A lone histidine sits on a strand amid the helices and loops of this site on PTS sugar transporter subunit IIA, from Planctomycetota bacterium. The binder was a 116-residue nanobody. Structures and outcomes alike were computed, with no experiment behind them.

Target sequence: MRLSDLFGRKAFVLDLEATDRKGALRELVEAAKAAYGLTRLPVADVVDAIVAREKIGSTGLGRGVAIPHTKCETVKSVVGAFGRSAQGLDFNAVDGEPVYLLFLILASPAKEEEYMEARRCVAKAVLRPHFVKFARSARTPKEVEELFMEADEAAAPPKSADR

Starting nanobody: QVQLQESGGGLVQAGGSLRLSCVASGRIDDFDLMVWFRQAPGKERKFVAAIVDDDIVYAESVKGRFTISRDNAKNTVHLQMNSLKPEDTAVYYCHSSLAEDFGAYWGKGTQVTVSS

This is the structural model for those sequences.
């Protein structure tokens, strides 16, 4: 699974306006809905599901990154939206620091393996040296896209990726 | 449901070594992202080290002294801590952030105390 395919330019929100977690998640879910033509996506319900999941255990991994995610019946695949907040958001991250980068993942309940692979893909990318720094400082959507493609090239496809 | 259990803490003199273990049980598929955190009294939890597949990251304060490793056959992650300093005194927690429903899974912690 490629980071650059899961998080395409059409679903970037590089200047999140919201100053709180729920507002930022709403912006991202709206962006995913628009980018992937998900006309039946119940935005308010999806945001509420993500928030409820975050209260059980924050997806703020530390180092300025969160991977908010949920399953949704009206999604037939696995789709992503990438958000950036310059001021940072309180995500109750595990290190107590603000979150600047959000990797939203929405998945069909029928796509469990792809859903797990998508989250793994993001986790590996954000652990790369300088990835978070470059994602935060990128000036254009093209620079973000190039960063994601570079991360994909560095992550040689695992032998089991064909399954 | 994932359950995490840390062990291997104890009292050690400065310059000494300890090896922590985190045994995962339940439904962890392939140990995607495993993280060590530590919490000193009255402070927030701080990142120590993470492992996902072959990718490893350390906090700057522990680079060169701590080594994270994984034994997939035993669902176990280790933290080898060398050249320990009094500043390393904390409760050490294991955390999984990639399992289904599991951004919230923390172990109970294991105390590490480094005396000068």
């Amino acid at each position: 699974m490629r980071l650059s395919d899961l998080f395409g330019r059409k679903a970037f929100v590089l200047d999140l306006e919201a100053t709180d977690r729920k507002g930022a998640l709403r912006e991202l879910v709206e962006a995913a809905k628009a980018a992937y033509g998900l006309t039946r996506l119940p935005v308010a319900d999806v945001v509420d599901a993500i928030v409820a999941r975050e209260k059980i255990g924050s997806t703020g991994l530390g180092r300025g990154v969160a991977i908010p995610h949920t399953k949704c019946e009206t999604v037939k695949s696995v789709v992503g939206a990438f958000g950036r907040s310059a001021q940072g958001l309180d995500f109750n991250a595990v290190d107590g620091e603000p979150v600047y980068l959000l990797f939203l993942i929405l998945a069909s309940p029928a796509k469990e393996e792809e859903y797990m692979e998508a989250r793994r893909c993001v986790a590996k990318a954000v652990l790369r040296p300088h990835f978070v720094k470059f994602a935060r400082s990128a000036r254009t959507p093209k620079e973000v896209e190039e960063l994601f493609m570079e991360a994909d090239e560095a992550a040689a496809p695992p032998k089991s990726a064909d399954r | 449901q994932v359950q995490l259990q840390e062990s291997g803490g104890g009292l050690v003199q400065a310059g000494g070594s300890l090896r922590l273990s985190c045994v995962a049980s339940g439904r962890i598929d392939d140990f995607d992202l495993m993280v060590w955190f530590r919490q000193a009294p009255g402070k927030e939890r701080k990142f120590v080290a993470a492992i996902v597949d072959d990718d490893i990251v350390y906090a700057e304060s522990v680079k060169g002294r701590f080594t994270i490793s994984r034994d997939n056959a035993k669902n176990t992650v280790h933290l080898q801590m060398n050249s320990l300093k009094p500043e390393d005194t904390a409760v050490y927690y294991c955390h999984s952030s990639l399992a289904e429903d599991f951004g919230a899974y923390w172990g109970k912690g294991t105390q590490v105390t480094v005396s000068s």

Numbering runs sequentially along each chain, following no antibody scheme. Substitutions were always in the nanobody, and each variant was compared with the parent, the best design up to that point.

## Round 1

In CDR3, phenylalanine 102 and alanine 104 both went to tyrosine. Neither had known contacts, because the starting design could not be placed reliably on the target. Predicted affinity fell. The variant could not be placed either, leaving no contacts to explain the loss.

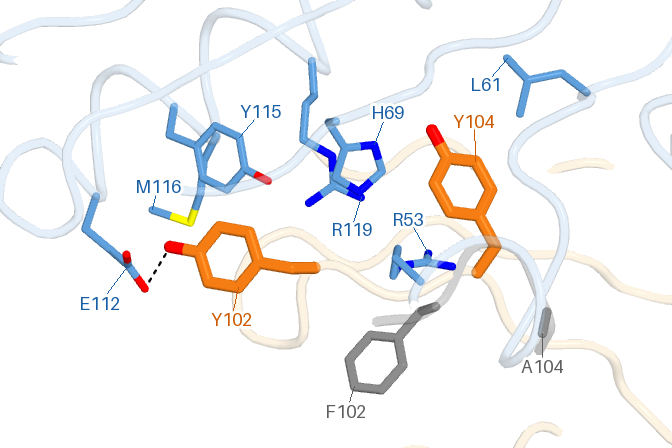
Tyr102 and Tyr104 with target Arg53, His69 and Tyr115, the old binder overlaid on the new pose (old side chains gray, new orange, target blue). Here and below, any dashes link polar atoms that lie close in one sampled model; the text counts only contacts that most of the models share.

## Round 2

Still without known contacts, aspartate 55 went to glutamate and valine 57 to leucine in CDR2, and serine 97 to threonine in CDR3. Predicted affinity rose sharply, and this became the parent. Glu55 packed against target Lys124 and Leu127, and Leu57 against Arg63 and Leu127, while Thr97 found no stable partner. Longer side chains may have reached Leu127 better, though no substitution was tested alone.

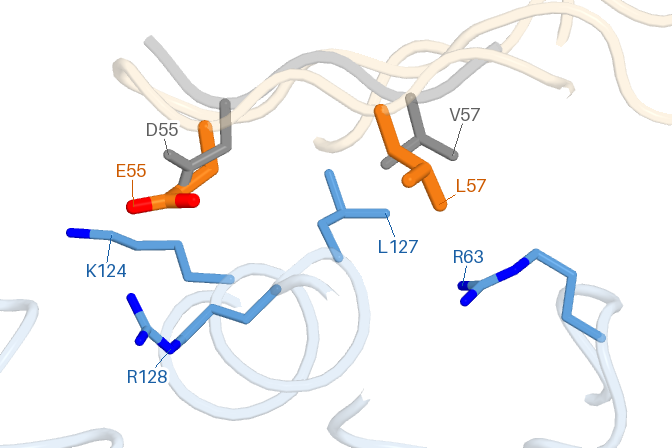
Glu55 and Leu57 with target Arg63, Lys124 and Leu127.

## Round 3

In CDR1, aspartate 29, salt-bridged to target Arg120, went to glutamate, and leucine 33, lying against Ala123 and Leu127, went to glutamine. The result was a large predicted loss. No reliable pose remained. A polar amide probably suited that hydrophobic patch poorly, though the longer acid may also have mattered.

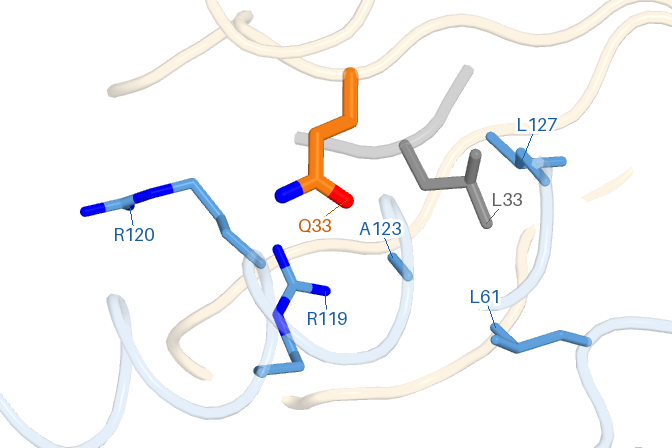
Leucine 33 to glutamine with target Leu61, Ala123 and Leu127.

## Round 4

Leucine 57, packed on target Arg63 and Leu127, went to histidine, and CDR3 glycine 103, which grazed Arg53, went to serine. The variant was predicted to bind far more weakly. His57 only brushed Arg63, and Ser103 still grazed Arg53. The pose shifted, pulling binder Phe47 off Arg63, and binder His95 and Trp106 off Val94. Histidine was perhaps too polar to replace leucine's packing.

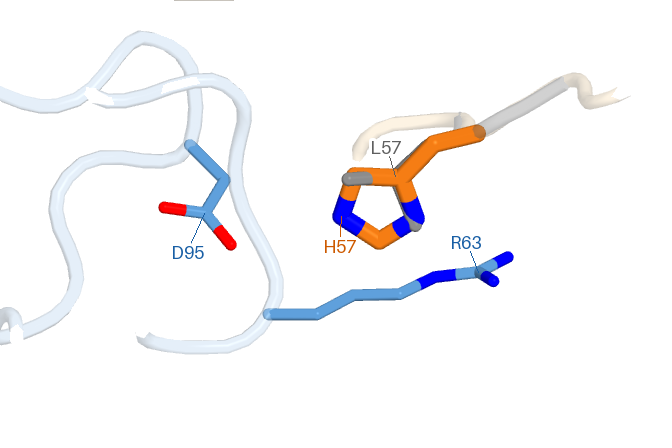
Leucine 57 to histidine with target Arg63 and Asp95, the old binder overlaid on the new pose.

## Round 5

CDR3 glutamate 100, in slight contact with target Arg119, went to arginine. Predicted affinity increased, and the substitution was kept. Arg100 formed a salt bridge with Glu113 and packed on Met116. Binder Leu33 also reached Leu61, and Thr97 hydrogen-bonded with Arg53 and Ser58. Reversing the charge plausibly suited the nearby acid.

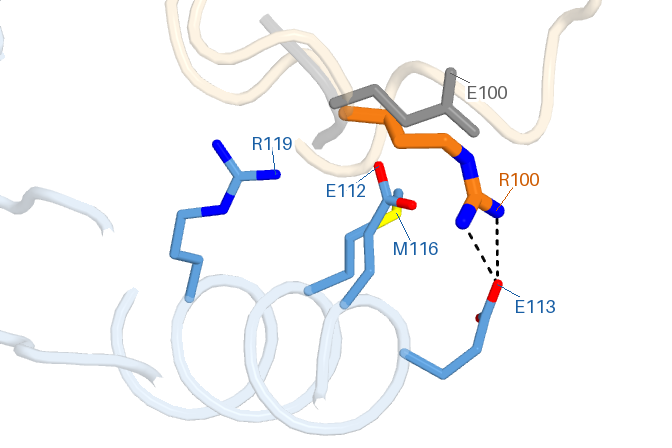
Glutamate 100 to arginine with target Glu113, Met116 and Arg119.

## Round 6

CDR2 valine 52, nestled against target Ala123, Lys124 and Leu127, went to leucine. This variant underperformed in silico. Leu52 kept the first two contacts but lost Leu127, as did binder Ala50. Leu33 left Leu61, and Thr97 lost its bond to Arg53. In this parent, the extra bulk seemed to disturb neighboring packing.

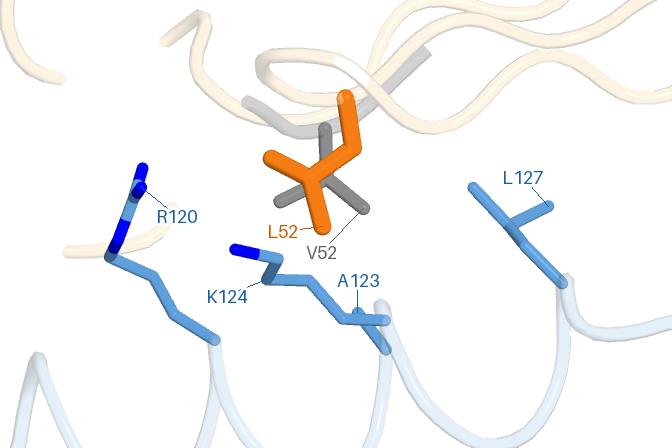
Valine 52 to leucine with target Ala123, Lys124 and Leu127.

## Round 7

Aspartate 54 went to glutamate, isoleucine 56 to leucine and glycine 103 to glutamate. The first had been salt-bridged to target Lys124, and the others had skimmed Leu127 and Arg53, respectively. Predicted affinity fell steeply. Glu54 had no stable partner, and Leu56 and Glu103 made only glancing contacts. Binder Phe31 gained packing on Arg120, but Asp32 lost its bridge there, and Val52 and Glu55 each lost a contact. The Lys124 bridge may have needed the shorter acid.

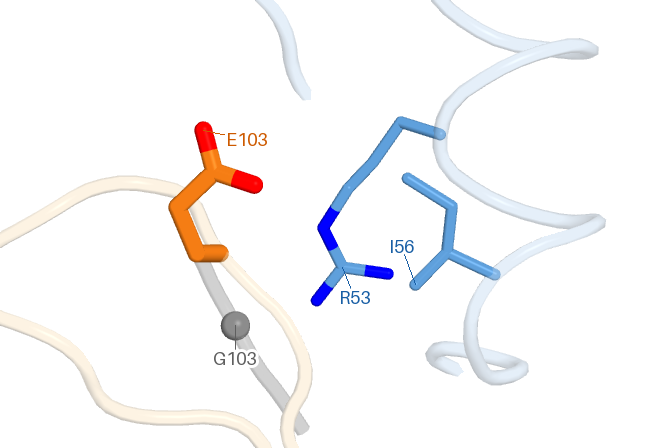
Glycine 103 to glutamate with target Arg53 and Ile56.

## Round 8

Aspartate 54 went to tyrosine, glutamate 55 to methionine and glycine 103 to alanine. The two acids had engaged target Lys124, Glu55 also lay on Leu127, and Gly103 had brushed Arg53. A large predicted loss followed. The pose became unreliable, possibly because two negative charges beside the lysine were gone.

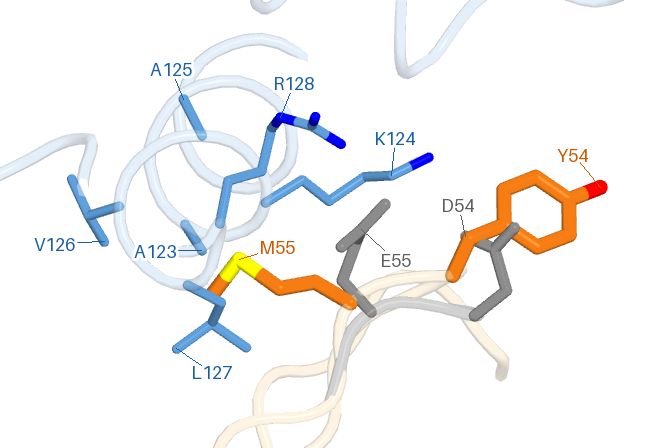
Tyr54 and Met55 with target Lys124 and Leu127, the variant overlaid on the earlier pose.

## Round 9

CDR1 phenylalanine 31, with no stable contact, went to aspartate, and phenylalanine 102 went to tryptophan. Phe102 had packed on target His69, Lys71 and Tyr115, with a backbone hydrogen bond to Arg53. Predicted affinity decreased. Asp31 formed a salt bridge with Arg120 while binder Asp32 lost its own, so the bridge had perhaps merely changed hands. Trp102 added Thr70 and Ala107 to the old contacts.

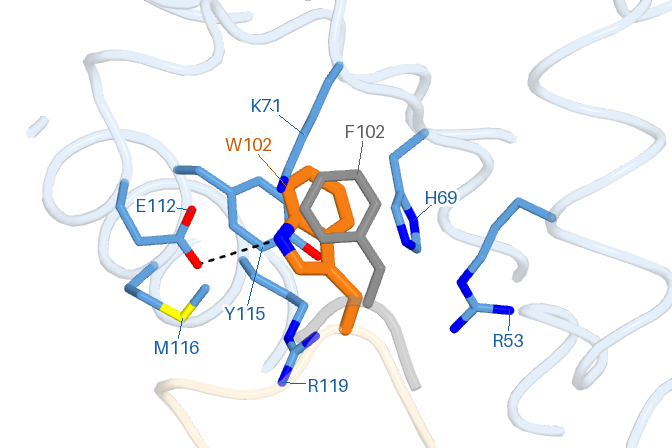
Phenylalanine 102 to tryptophan with target His69, Lys71 and Tyr115.

## Round 10

Phenylalanine 102 went to tryptophan alone, from the same seat against target His69, Lys71 and Tyr115. The variant was predicted to bind more weakly. Yet Trp102 kept those partners, packed on Arg119 and hydrogen-bonded to Glu112, and binder Thr97 reached Leu61. The contacts did not explain the loss.

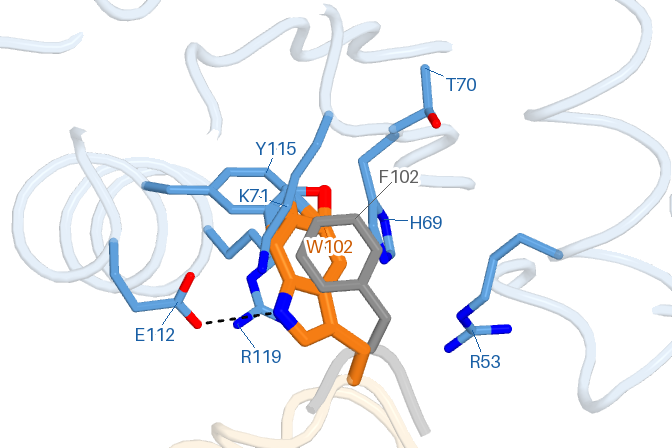
Phenylalanine 102 to tryptophan with target His69, Glu112 and Arg119.

## Round 11

Phenylalanine 102, beside target His69, went to tryptophan, and glycine 103, grazing Arg53, went to leucine. Predicted affinity fell. Trp102 now lay against Thr59, Ile67, His69 and Arg119, and Leu103 packed on Ile56. Binder Thr97 lost its bonds to Arg53 and Ser58, and Val52 left Ala123. Tryptophan's earlier result suggested that it bore some of the cost.

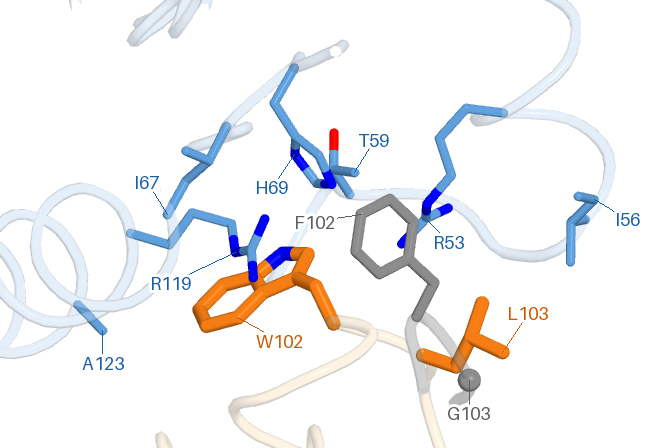
Trp102 and Leu103 with target Ile56, Ile67 and His69, the old binder overlaid on the new pose.

## Round 12

CDR3 alanine 99, whose backbone hydrogen-bonded to target Arg119, went to isoleucine, and glycine 103, near Arg53, went to leucine. The pair outperformed in silico and was carried forward. Ile99 kept the bond and packed on Met116 and Arg120, while Leu103 met Ile56. The pose shifted, bringing binder Phe102 onto Thr59 and Leu61, and Thr97 onto Leu61. Added hydrophobic packing apparently outweighed the contacts lost by binder Asp32, Val52 and Thr97.

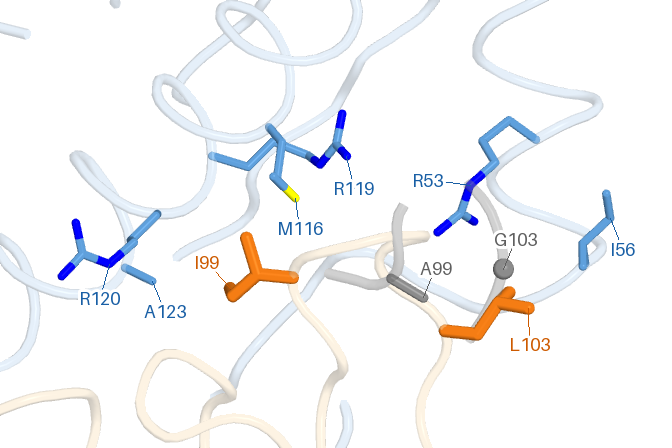
Ile99 and Leu103 with target Ile56, Met116 and Arg120.

## Round 13

Phenylalanine 31 went to threonine, leucine 57 to isoleucine and arginine 100 to tyrosine. Phe31 had by now packed on target Arg120, Leu57 lay on Arg63 and Leu127, and Arg100 only skimmed Met116 and Arg119. Predicted affinity dropped sharply. No dependable pose survived. Branching near the backbone may have fitted poorly at position 57, but any of the three could have been responsible.

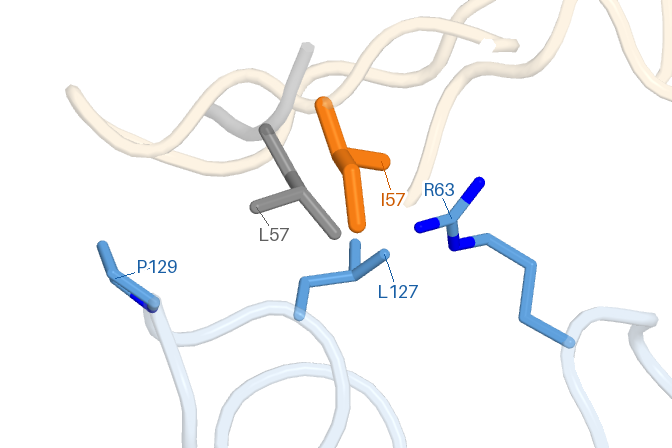
Leucine 57 to isoleucine with target Arg63, Leu127 and Pro129.

## Round 14

CDR2 aspartate 53, salt-bridged to target Arg120 and Lys124, went to glutamine, and leucine 103, resting on Ile56, went to aspartate. The variant underperformed heavily in silico. Gln53 packed on and hydrogen-bonded to Lys124 without either bridge, and Asp103 merely brushed Arg53. Binder Ile99 left Met116, and binder Glu44 came close to the like-charged target Glu97. Lost charge pairing and lost packing probably both contributed.

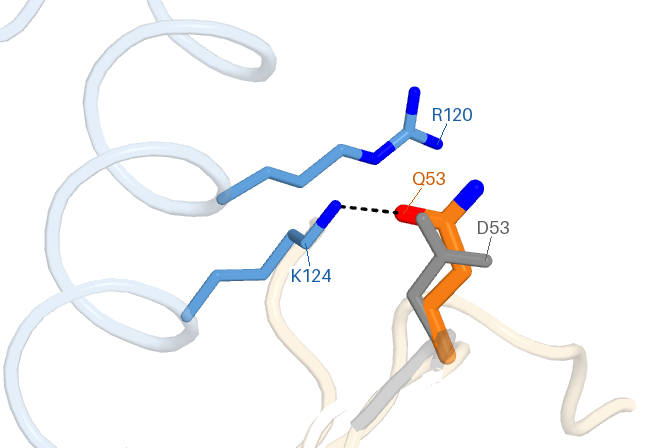
Aspartate 53 to glutamine with target Arg120 and Lys124.

## Round 15

Threonine 97, against target Leu61, went to leucine, and phenylalanine 102, packed among Thr59, Leu61, Ile67, His69 and Arg119, went to tryptophan. The outcome was a predicted loss. Leu97 held no stable contact, Trp102 added packing on Arg53, and binder Arg100 replaced Ile99 on Met116. The larger ring may again have fitted less well, though Leu97's share was unknown.

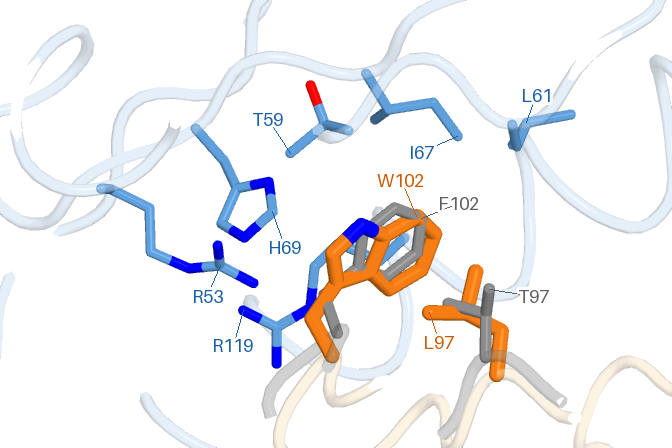
Leu97 and Trp102 with target Leu61, Ile67 and His69.

## Round 16

Phenylalanine 31, on target Arg120, went to aspartate, and valine 52, on Lys124 and Leu127, went to leucine. Predicted affinity rose, and both were kept. Asp31 retained the packing and added a salt bridge to Arg120, while Leu52 traded Leu127 for Ala123. Binder Thr97 left Leu61, Ile99 left Met116, and Glu44 neared target Glu97. Both substitutions had featured in earlier predicted losses. With binder Asp32's bridge already gone, Asp31 may now have filled a vacancy, though neither was tested alone in this parent.

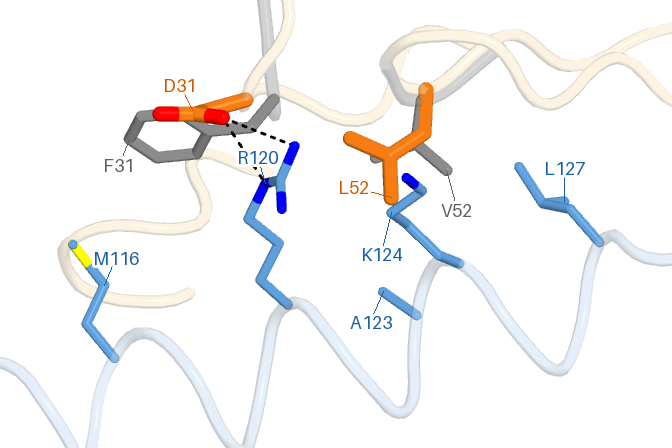
Asp31 and Leu52 with target Arg120, Ala123 and Lys124.

## What the predictions favor

The round 16 design was the best overall, with a confidently modelled interface and a predicted affinity far above that of the start.

Final nanobody: QVQLQESGGGLVQAGGSLRLSCVASGRIDDDDLMVWFRQAPGKERKFVAAILDDEILYAESVKGRFTISRDNAKNTVHLQMNSLKPEDTAVYYCHSTLIRDFLAYWGKGTQVTVSS

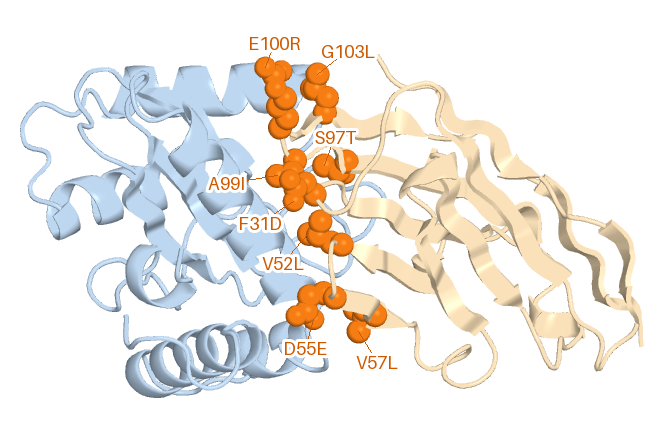
The final complex, target pale blue and binder pale orange, with side chains that differ from the start as orange spheres.

The predictions favor acids facing the target's basic helix: binder Asp31 against Arg120, and Asp53, Asp54 and Glu55 around Lys124. Beside them, they favor hydrophobic cover for target Leu127 from binder Leu33, Ala50 and Leu57. Leucine at 52 helped only in combination, if at all.

In CDR3, they favor phenylalanine at 102, packed among target Thr59, Leu61, Ile67, His69 and Arg119, with the aliphatic pair Ile99 and Leu103. Arginine was preferred to glutamate at 100, although its salt bridge did not last. Binder Phe37, His95 and Trp106 covered target Val94, Phe47 lay on Arg63, and Lys46 paired with target Glu97.

The predictions disfavor tryptophan at 102, however many contacts it makes. Less certainly, since these came with other substitutions, they argue against polar residues at 33, 57 and 103, isoleucine at 57, and replacing the aspartates at 53 and 54.